Designing a minibinder for KaiB 1

How does a small helical protein grip a surface where greasy side chains lie among charges of both signs? This site on the KaiB 1 protein of Methylobacteriaceae mixes leucine, valine and isoleucine with arginines, acidic residues and polar loops. A binder has to cover the nonpolar atoms while finding partners for any polar groups it shields from water.

Target sequence: MSGGIAPSGAQDRYSLRLFVAGTAPRSLRAVEFLRRVCETHIPNRYELEIVDIYQQPDLAERDGILAAPTLLKVAPLPERRISGDLLDEDRLLRVLEIDPAMEAR

Starting binder, 94 residues: SKREKMKKFLEKIEKEYIERKKEKIEKASGKNLKKLEKELKEGEEFFKEAKKVFDESDSLKTKLDILQIAISQYGENTEELKKELEEYKEEVKN

Predicted starting complex, target first:
Amino acid sequence: MSGGIAPSGAQDRYSLRLFVAGTAPRSLRAVEFLRRVCETHIPNRYELEIVDIYQQPDLAERDGILAAPTLLKVAPLPERRISGDLLDEDRLLRVLEIDPAMEAR
Amino acid sequence: SKREKMKKFLEKIEKEYIERKKEKIEKASGKNLKKLEKELKEGEEFFKEAKKVFDESDSLKTKLDILQIAISQYGENTEELKKELEEYKEEVKN
């Protein structure tokens, strides 16, 4: 029994919201890319909510979303967001503070 | 297979939307006709890309994401379609 290892809560779950403009074909590419990055680096450690700003404008205003596509990491804190080019894996991992190497621990 | 069933679900949503939009176009004139024709073209472009992503992705979760967007944007009976989507979400968990 290892007494020095943090509880399982140390593998925090990522809570992610992706705001898209649902009529644009590029929204589908952003969704596919983000899902792929998350499945590669944090499988089973995230929840992804996709919000269409045309269908749910109140949610976009609540979260201060000024452009689409925008990715918001709600948890773990601190909150982070990325707007614009979401098709850059290294940028996603760095800005969202995803460290795949820590998952093995 | 789940992949085949999910693809048929996407195609069902597409078919119902296209048929409904074409019925409205048949009854329309003037500026309303041009608006509806533009909407039909935009919907056709969306479903073309959605099916392409569907075929290219091996991820069932990505397929669920695409279905959610299609239902939200183009679904006629949104609550019934959302219920069917939840059934697929449960199947993907297992």
């Amino acid at each position: 029994m290892s007494g020095g290892i943090a509880p399982s809560g140390a593998q925090d779950r990522y809570s992610l919201r992706l705001f898209v403009a649902g009529t644009a074909p590029r929204s589908l590419r952003a969704v596919e890319f983000l899902r792929r990055v998350c499945e590669t680096h944090i499988p089973n450690r995230y929840e992804l909510e996709i919000v269409d700003i045309y269908q749910q404008p109140d949610l976009a205003e609540r979260d201060g979303i000024l452009a689409a596509p925008t990715l918001l990491k709600v948890a773990p804190l601190p909150e982070r967001r990325i707007s614009g080019d979401l098709l850059d894996e290294d940028r996603l991992l760095r800005v969202l503070e995803i460290d795949p190497a820590m998952e093995a621990r | 297979s789940k992949r085949e069933k999910m693809k048929k679900f996407l195609e069902k949503i597409e078919k119902e939307y296209i048929e409904r939009k074409k019925e409205k176009i048949e009854k329309a004139s003037g500026k309303n006709l041009k608006k509806l024709e533009k909407e039909l073209k935009e919907g056709e472009e969306f479903f073309k890309e959605a099916k392409k992503v569907f075929d290219e992705s091996d991820s069932l979760k990505t397929k669920l994401d695409i279905l959610q967007i299609a239902i939200s944007q183009y679904g006629e009976n949104t609550e019934e379609l959302k219920k069917e989507l939840e059934e697929y979400k449960e199947e993907v968990k297992n």

Every structure and binding outcome here is a computed prediction, and none comes from an experiment.

The starting binder meets the target with its second and third helices. Mutations always refer to the binder, and each design is made from and compared with the incumbent, the best design so far.

Design 1. Problem: If K61S, I69Y and S72Q are made, would you call the result a stronger or weaker binder? Solution: Far weaker, by prediction. On helix 3, K61 forms a salt bridge with target E39, I69 rests on target I50, and S72 grazes target D52 and Q55. The mutant cannot be placed reliably. Tyrosine may crowd the interface, but no single mutation can be blamed. The starting design stays.

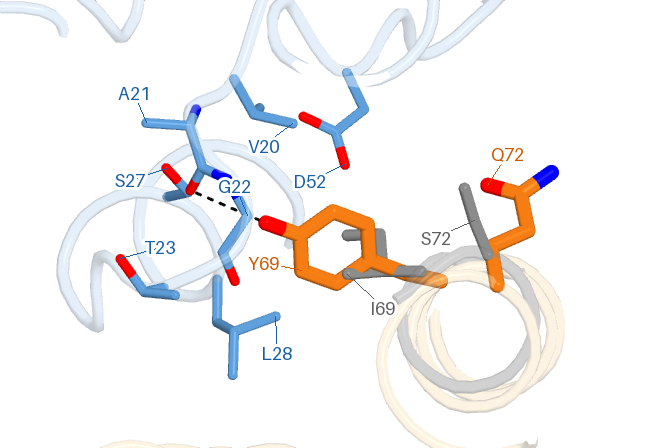
I69Y and S72Q near target G22, T23, L28 and D52, with old side chains gray, new ones orange and target residues blue. Here and below, any dashes link polar atoms that lie close in one sampled model; only those that persist from model to model count as bonds in the text.

Design 2. Problem: How does L64I affect recognition of the target? Solution: Predicted recognition looks essentially the same. Neither leucine nor its isomer makes a lasting target contact from this helix 3 position, and the mutation is not kept.

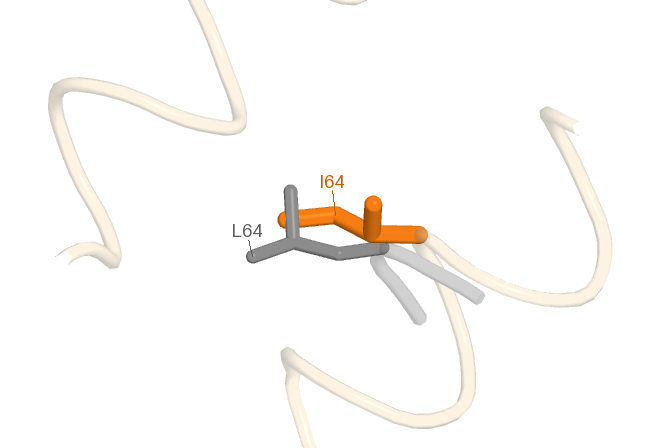
L64I, with no target residue near enough to draw.

Design 3. Problem: Do A50K and D65N strengthen binding? Solution: No, predicted binding gets much weaker. A50 on helix 2 brushes target L28, while D65 on helix 3 lies against target V31 and I50 and pairs with R35. No dependable complex emerges. Neutralising the aspartate plausibly costs that salt bridge, though a lysine beside a leucine may also hurt. Both are dropped.

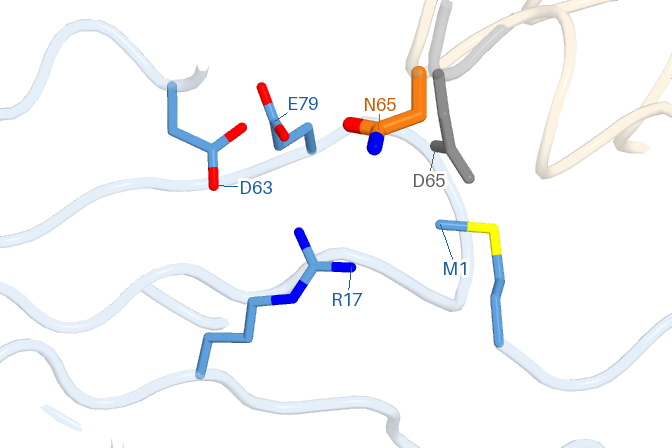
D65N, with the old binder laid onto the new pose, near target M1, R17, D63 and E79.

Design 4. Problem: Is the Q73N variant going to bind worse? Solution: No, it is predicted to bind better. On helix 3, Q73 touches target G22 and hydrogen bonds to D52. Asparagine keeps that bond, adds one to target Q55 and leans on T23, while binder Y74 gains a hydrogen bond to target T23. The shorter amide seems to fit this polar patch better. This design becomes the incumbent.

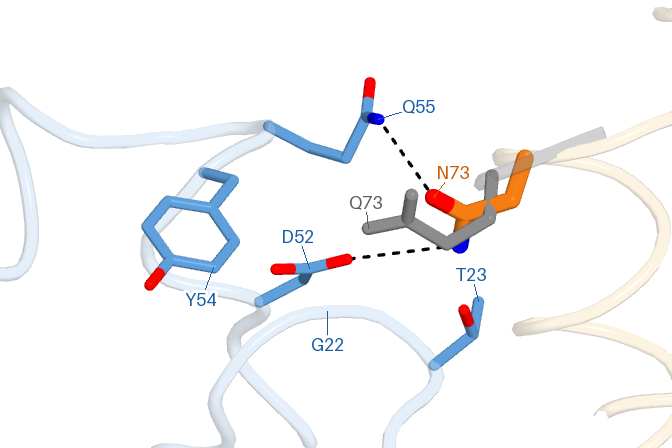
Q73N among target G22, T23, D52 and Q55.

Design 5. Problem: With E49M and Y74N, would you expect a stronger or weaker binder? Solution: Neither; the prediction is comparable to before. On helix 2, methionine preserves the contacts of E49 with target P25 and L28 but gives up its salt bridge to R29. N74 lets go of target T23, and N73 loses its bond to target Q55. Gains elsewhere, including a hydrogen bond from binder Q68 to the backbone of target I50, may compensate. The incumbent stays.

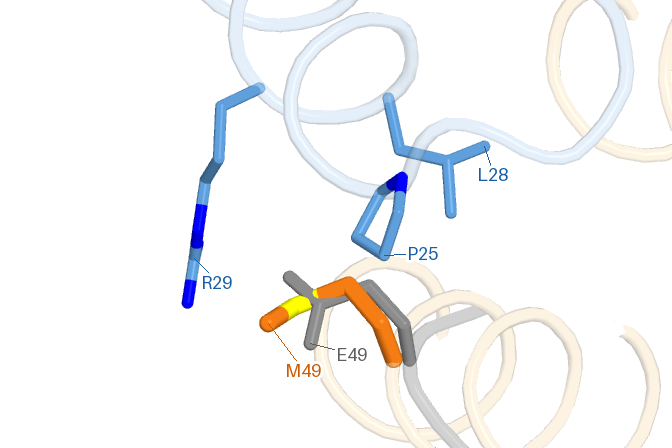
E49M beside target P25, L28 and R29.

Design 6. Problem: What do E49R, K61S and D65Q do to recognition? Solution: Predicted recognition suffers badly. The original residues form salt bridges with target R29, E39 and R35, respectively, and none of the replacements has the charge to do so. R49 could also repel target R29. That may be why no trustworthy placement appears. None is kept.

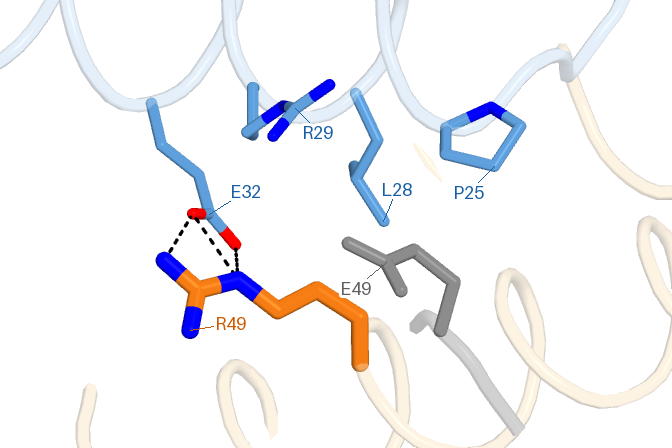
E49R near target P25, L28, R29 and E32.

Design 7. Problem: Do E49N and A50D strengthen binding? Solution: No, modelled binding is far weaker, and the binder's position is uncertain. Asparagine lacks the charge that pairs E49 with target R29, and aspartate puts a charge where A50 skims the nonpolar target L28. Either could be costly, and both are discarded.

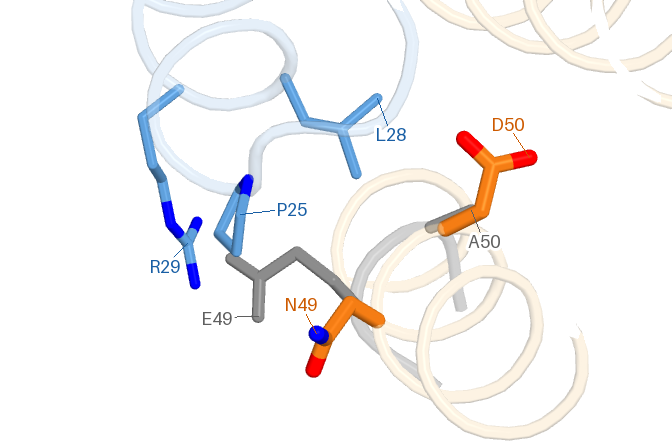
E49N and A50D beside target P25, L28 and R29.

Design 8. Problem: Is the K61E variant going to bind worse? Solution: No, about equally in the prediction. K61 pairs with target E39 but sits close to the positive R35. Glutamate still touches R35, shedding both the salt bridge and the like-charge encounter, so the effects may cancel. The incumbent retains K61.

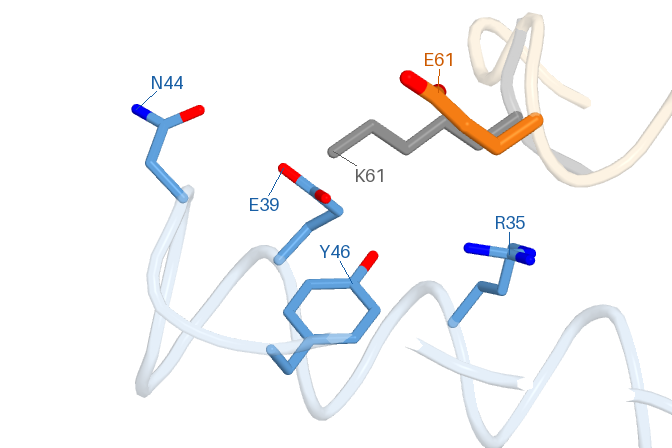
K61E near target R35, E39, N44 and Y46.

Design 9. Problem: If S59L and T78K are made, is the binder stronger or weaker? Solution: Stronger, as computed. S59, in the loop before helix 3, has no steady partner, whereas leucine lies against target R35, R36 and E39, probably using the hydrocarbon stems of those charged side chains. Nearby, binder S57 gains a hydrogen bond to target E32, and binder D58 a salt bridge to target R36. Position 78 on helix 4 makes no lasting contact either way, so leucine is the likelier cause, though it is not tested alone. Both carry forward.

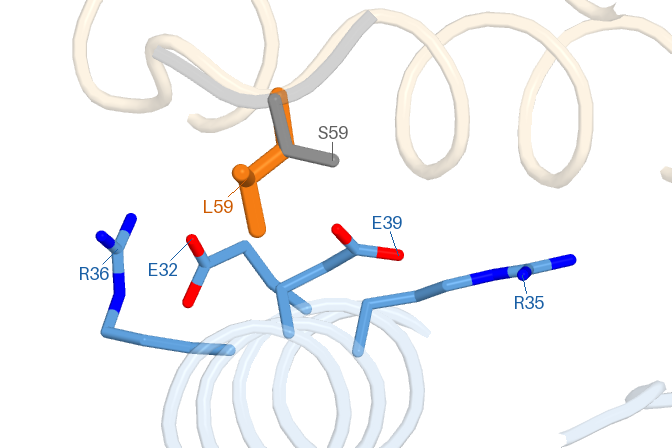
S59L beside target E32, R35, R36 and E39.

Design 10. Problem: Can you work out the effect of S57A, T62D and Y74N on recognition? Solution: Recognition is predicted to suffer greatly, with no reliable complex to inspect. Alanine removes the hydroxyl that S57 offers target E32, and T62D puts a negative charge where helix 3 touches that same glutamate. Y74N risks the contact with target T23 but is tolerated in design 5, which points suspicion toward the other two. The incumbent stands.

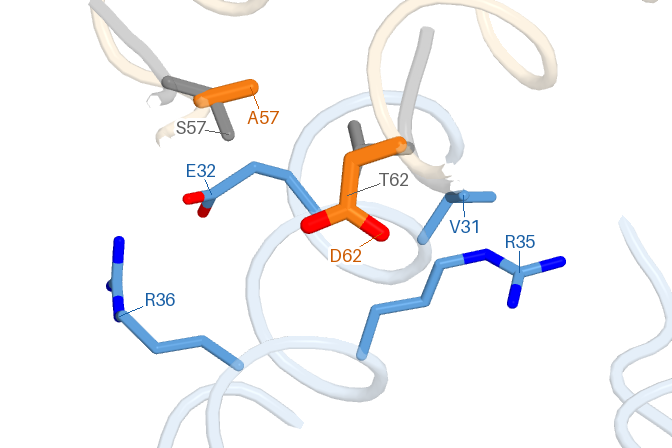
T62D and S57A near target V31, E32, R35 and R36.

Design 11. Problem: Do G30E, F46Y and N73F strengthen binding? Solution: No, predicted binding gets weaker. Loop position 30 stays out of contact, and Y46 on helix 2 meets target T23 and L28 just as F46 does. F73 covers target G22, T23, D52 and Q55 but loses the hydrogen bonds to the last two. Covering polar groups without partnering them is a plausible cost. None is adopted.

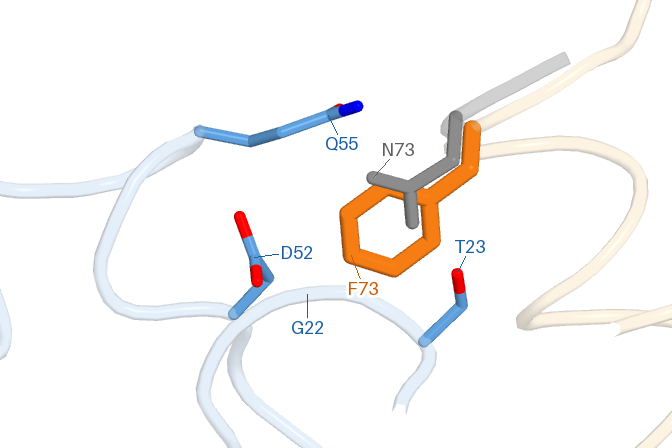
N73F among target G22, T23, D52 and Q55.

Design 12. Problem: Is the variant with D65R and I66F going to bind worse? Solution: Yes, far worse by prediction, and it has no settled placement. Arginine reverses the charge that pairs D65 with target R35, while phenylalanine adds bulk where I66 only just reaches target L28. Repulsion and crowding may both contribute. The incumbent is unchanged.

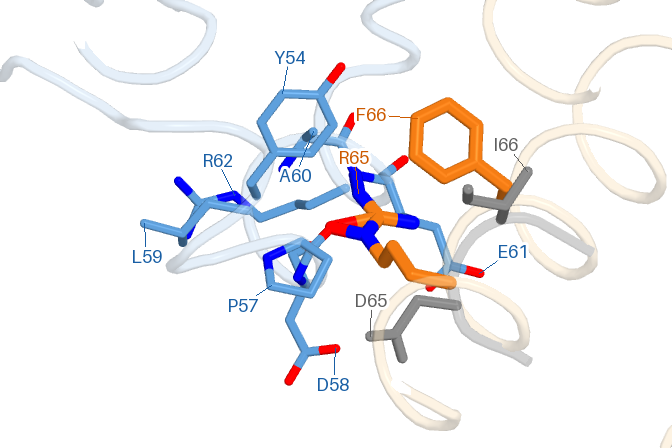
D65R and I66F, with the old binder laid onto the new pose, near target Y54 and P57 through R62.

Design 13. Problem: Would V53K, D58E and K61R give a stronger or weaker binder? Solution: A much weaker one, as modelled. On helix 2, V53 touches target E32, whereas K53 meets the positive target R29. E58 loses the salt bridge to target R36, and R61 loses the one to target E39 while remaining beside R35. The bonds from binder E49 and S57 to target R29 and E32 also vanish. These bulky positive groups may sit poorly among the target's arginines. All three mutations are dropped.

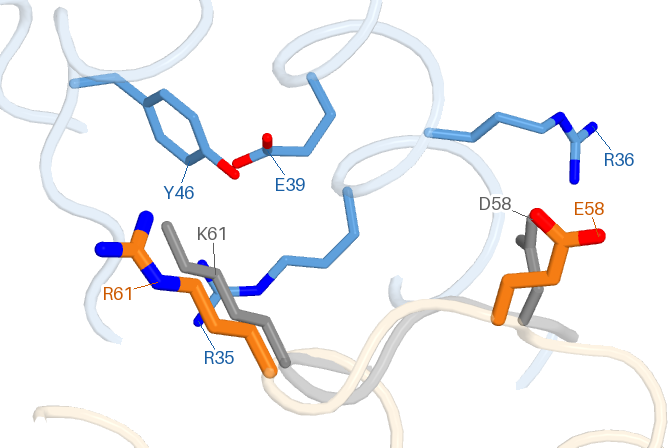
K61R and D58E near target R35, R36, E39 and Y46.

Design 14. Problem: How do R20K, K61E and Y74F affect recognition? Solution: Predicted recognition improves. Position 20 on helix 1 has no steady target contact. E61 again trades the salt bridge with target E39 for relief from like charge at R35, and F74 rests on target T23 as tyrosine does. Binder E49, I66 and N73 gain contacts with target R29, L28 and G22, respectively, suggesting a snugger fit. K61E alone is neutral in design 8, and the contacts do not reveal which mutation helps here. All three enter the incumbent.

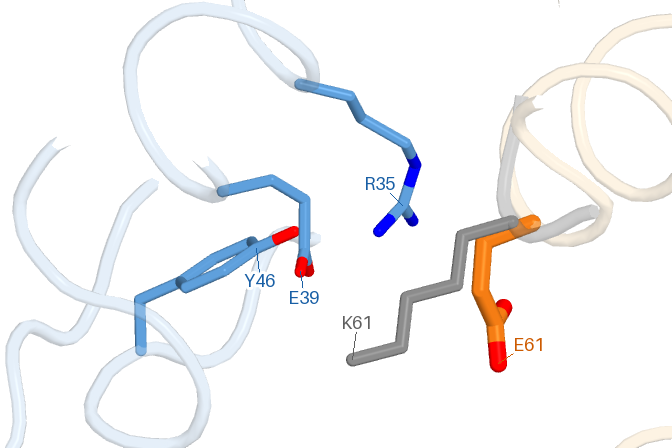
K61E beside target R35, E39 and Y46.

Design 15. Problem: Does I69R strengthen binding? Solution: No, computed binding gets far weaker. I69 sits against target G22 and I50. Arginine instead reaches target V20 and hydrogen bonds to S27 and the G22 backbone. Binder V53 gains contact with target L28, but binder I66 loses it, and N73 leaves target G22. The new bonds probably cannot repay burying a charge and losing the I50 contact. Isoleucine stays.

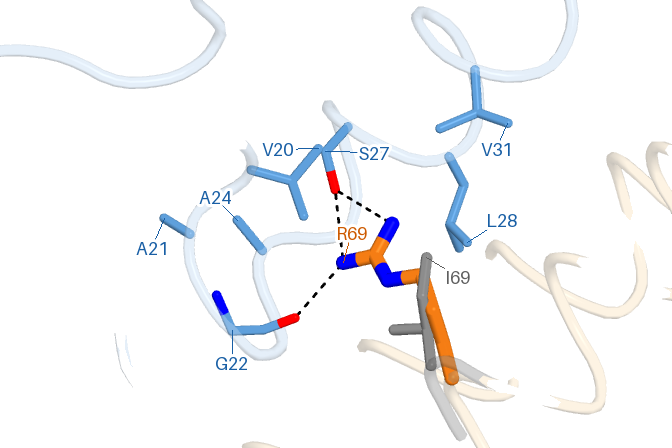
I69R among target V20, G22, S27 and L28.

Design 16. Problem: Is the variant with D58Y and D65Y going to bind worse? Solution: Yes, it is expected to bind much worse. D58 has no steady contact in this incumbent, and Y58 merely grazes target R36 and T40. Y65 still touches target V31 and I50 but cannot form the salt bridge to R35, and binder S57, I66 and I69 lose interactions too. The missing charge at 65 is the likeliest cause. Neither mutation is kept.

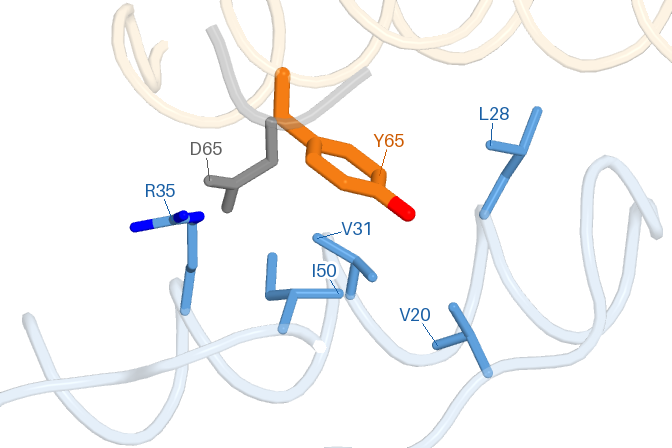
D65Y near target V20, L28, V31, R35 and I50.

The overall best is design 14, which carries R20K, S59L, K61E, Q73N, Y74F and T78K. It is predicted to bind far better than the start, with a confidently modelled interface.

Final sequence: SKREKMKKFLEKIEKEYIEKKKEKIEKASGKNLKKLEKELKEGEEFFKEAKKVFDESDLLETKLDILQIAISNFGENKEELKKELEEYKEEVKN

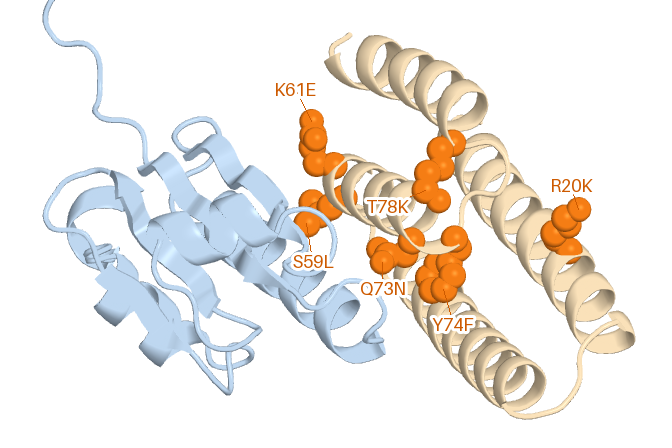
The final complex, with the target pale blue, the binder pale orange and side chains that differ from the start as orange spheres.

What does this target want from a binder? Along helix 3, the predictions favor aspartate at 65 to pair with target R35, a nonpolar isoleucine at 69 against target G22 and I50, and a short amide at 73 to hydrogen bond with target D52 and Q55. Single mutations support the choices at 69 and 73. Every design that replaces D65 fares far worse, although each also carries other mutations.

Around this core, the favored design sets aromatic F46 and F74 against target T23, L59 along target R35 and R36, and uncharged V53, S57 and T62 around target E32. Binder E49 covers target P25 and L28 and pairs with R29, though methionine appears tolerable there, and position 61 accepts lysine or glutamate.

The predictions disfavor arginine at 69. Less certainly, since these mutations come in groups, they disfavor a charge at 50, lysine at 53, an acid at 62, and an aromatic ring at 69 or 73. Extra contacts seem to help only when their chemistry matches the patch they cover.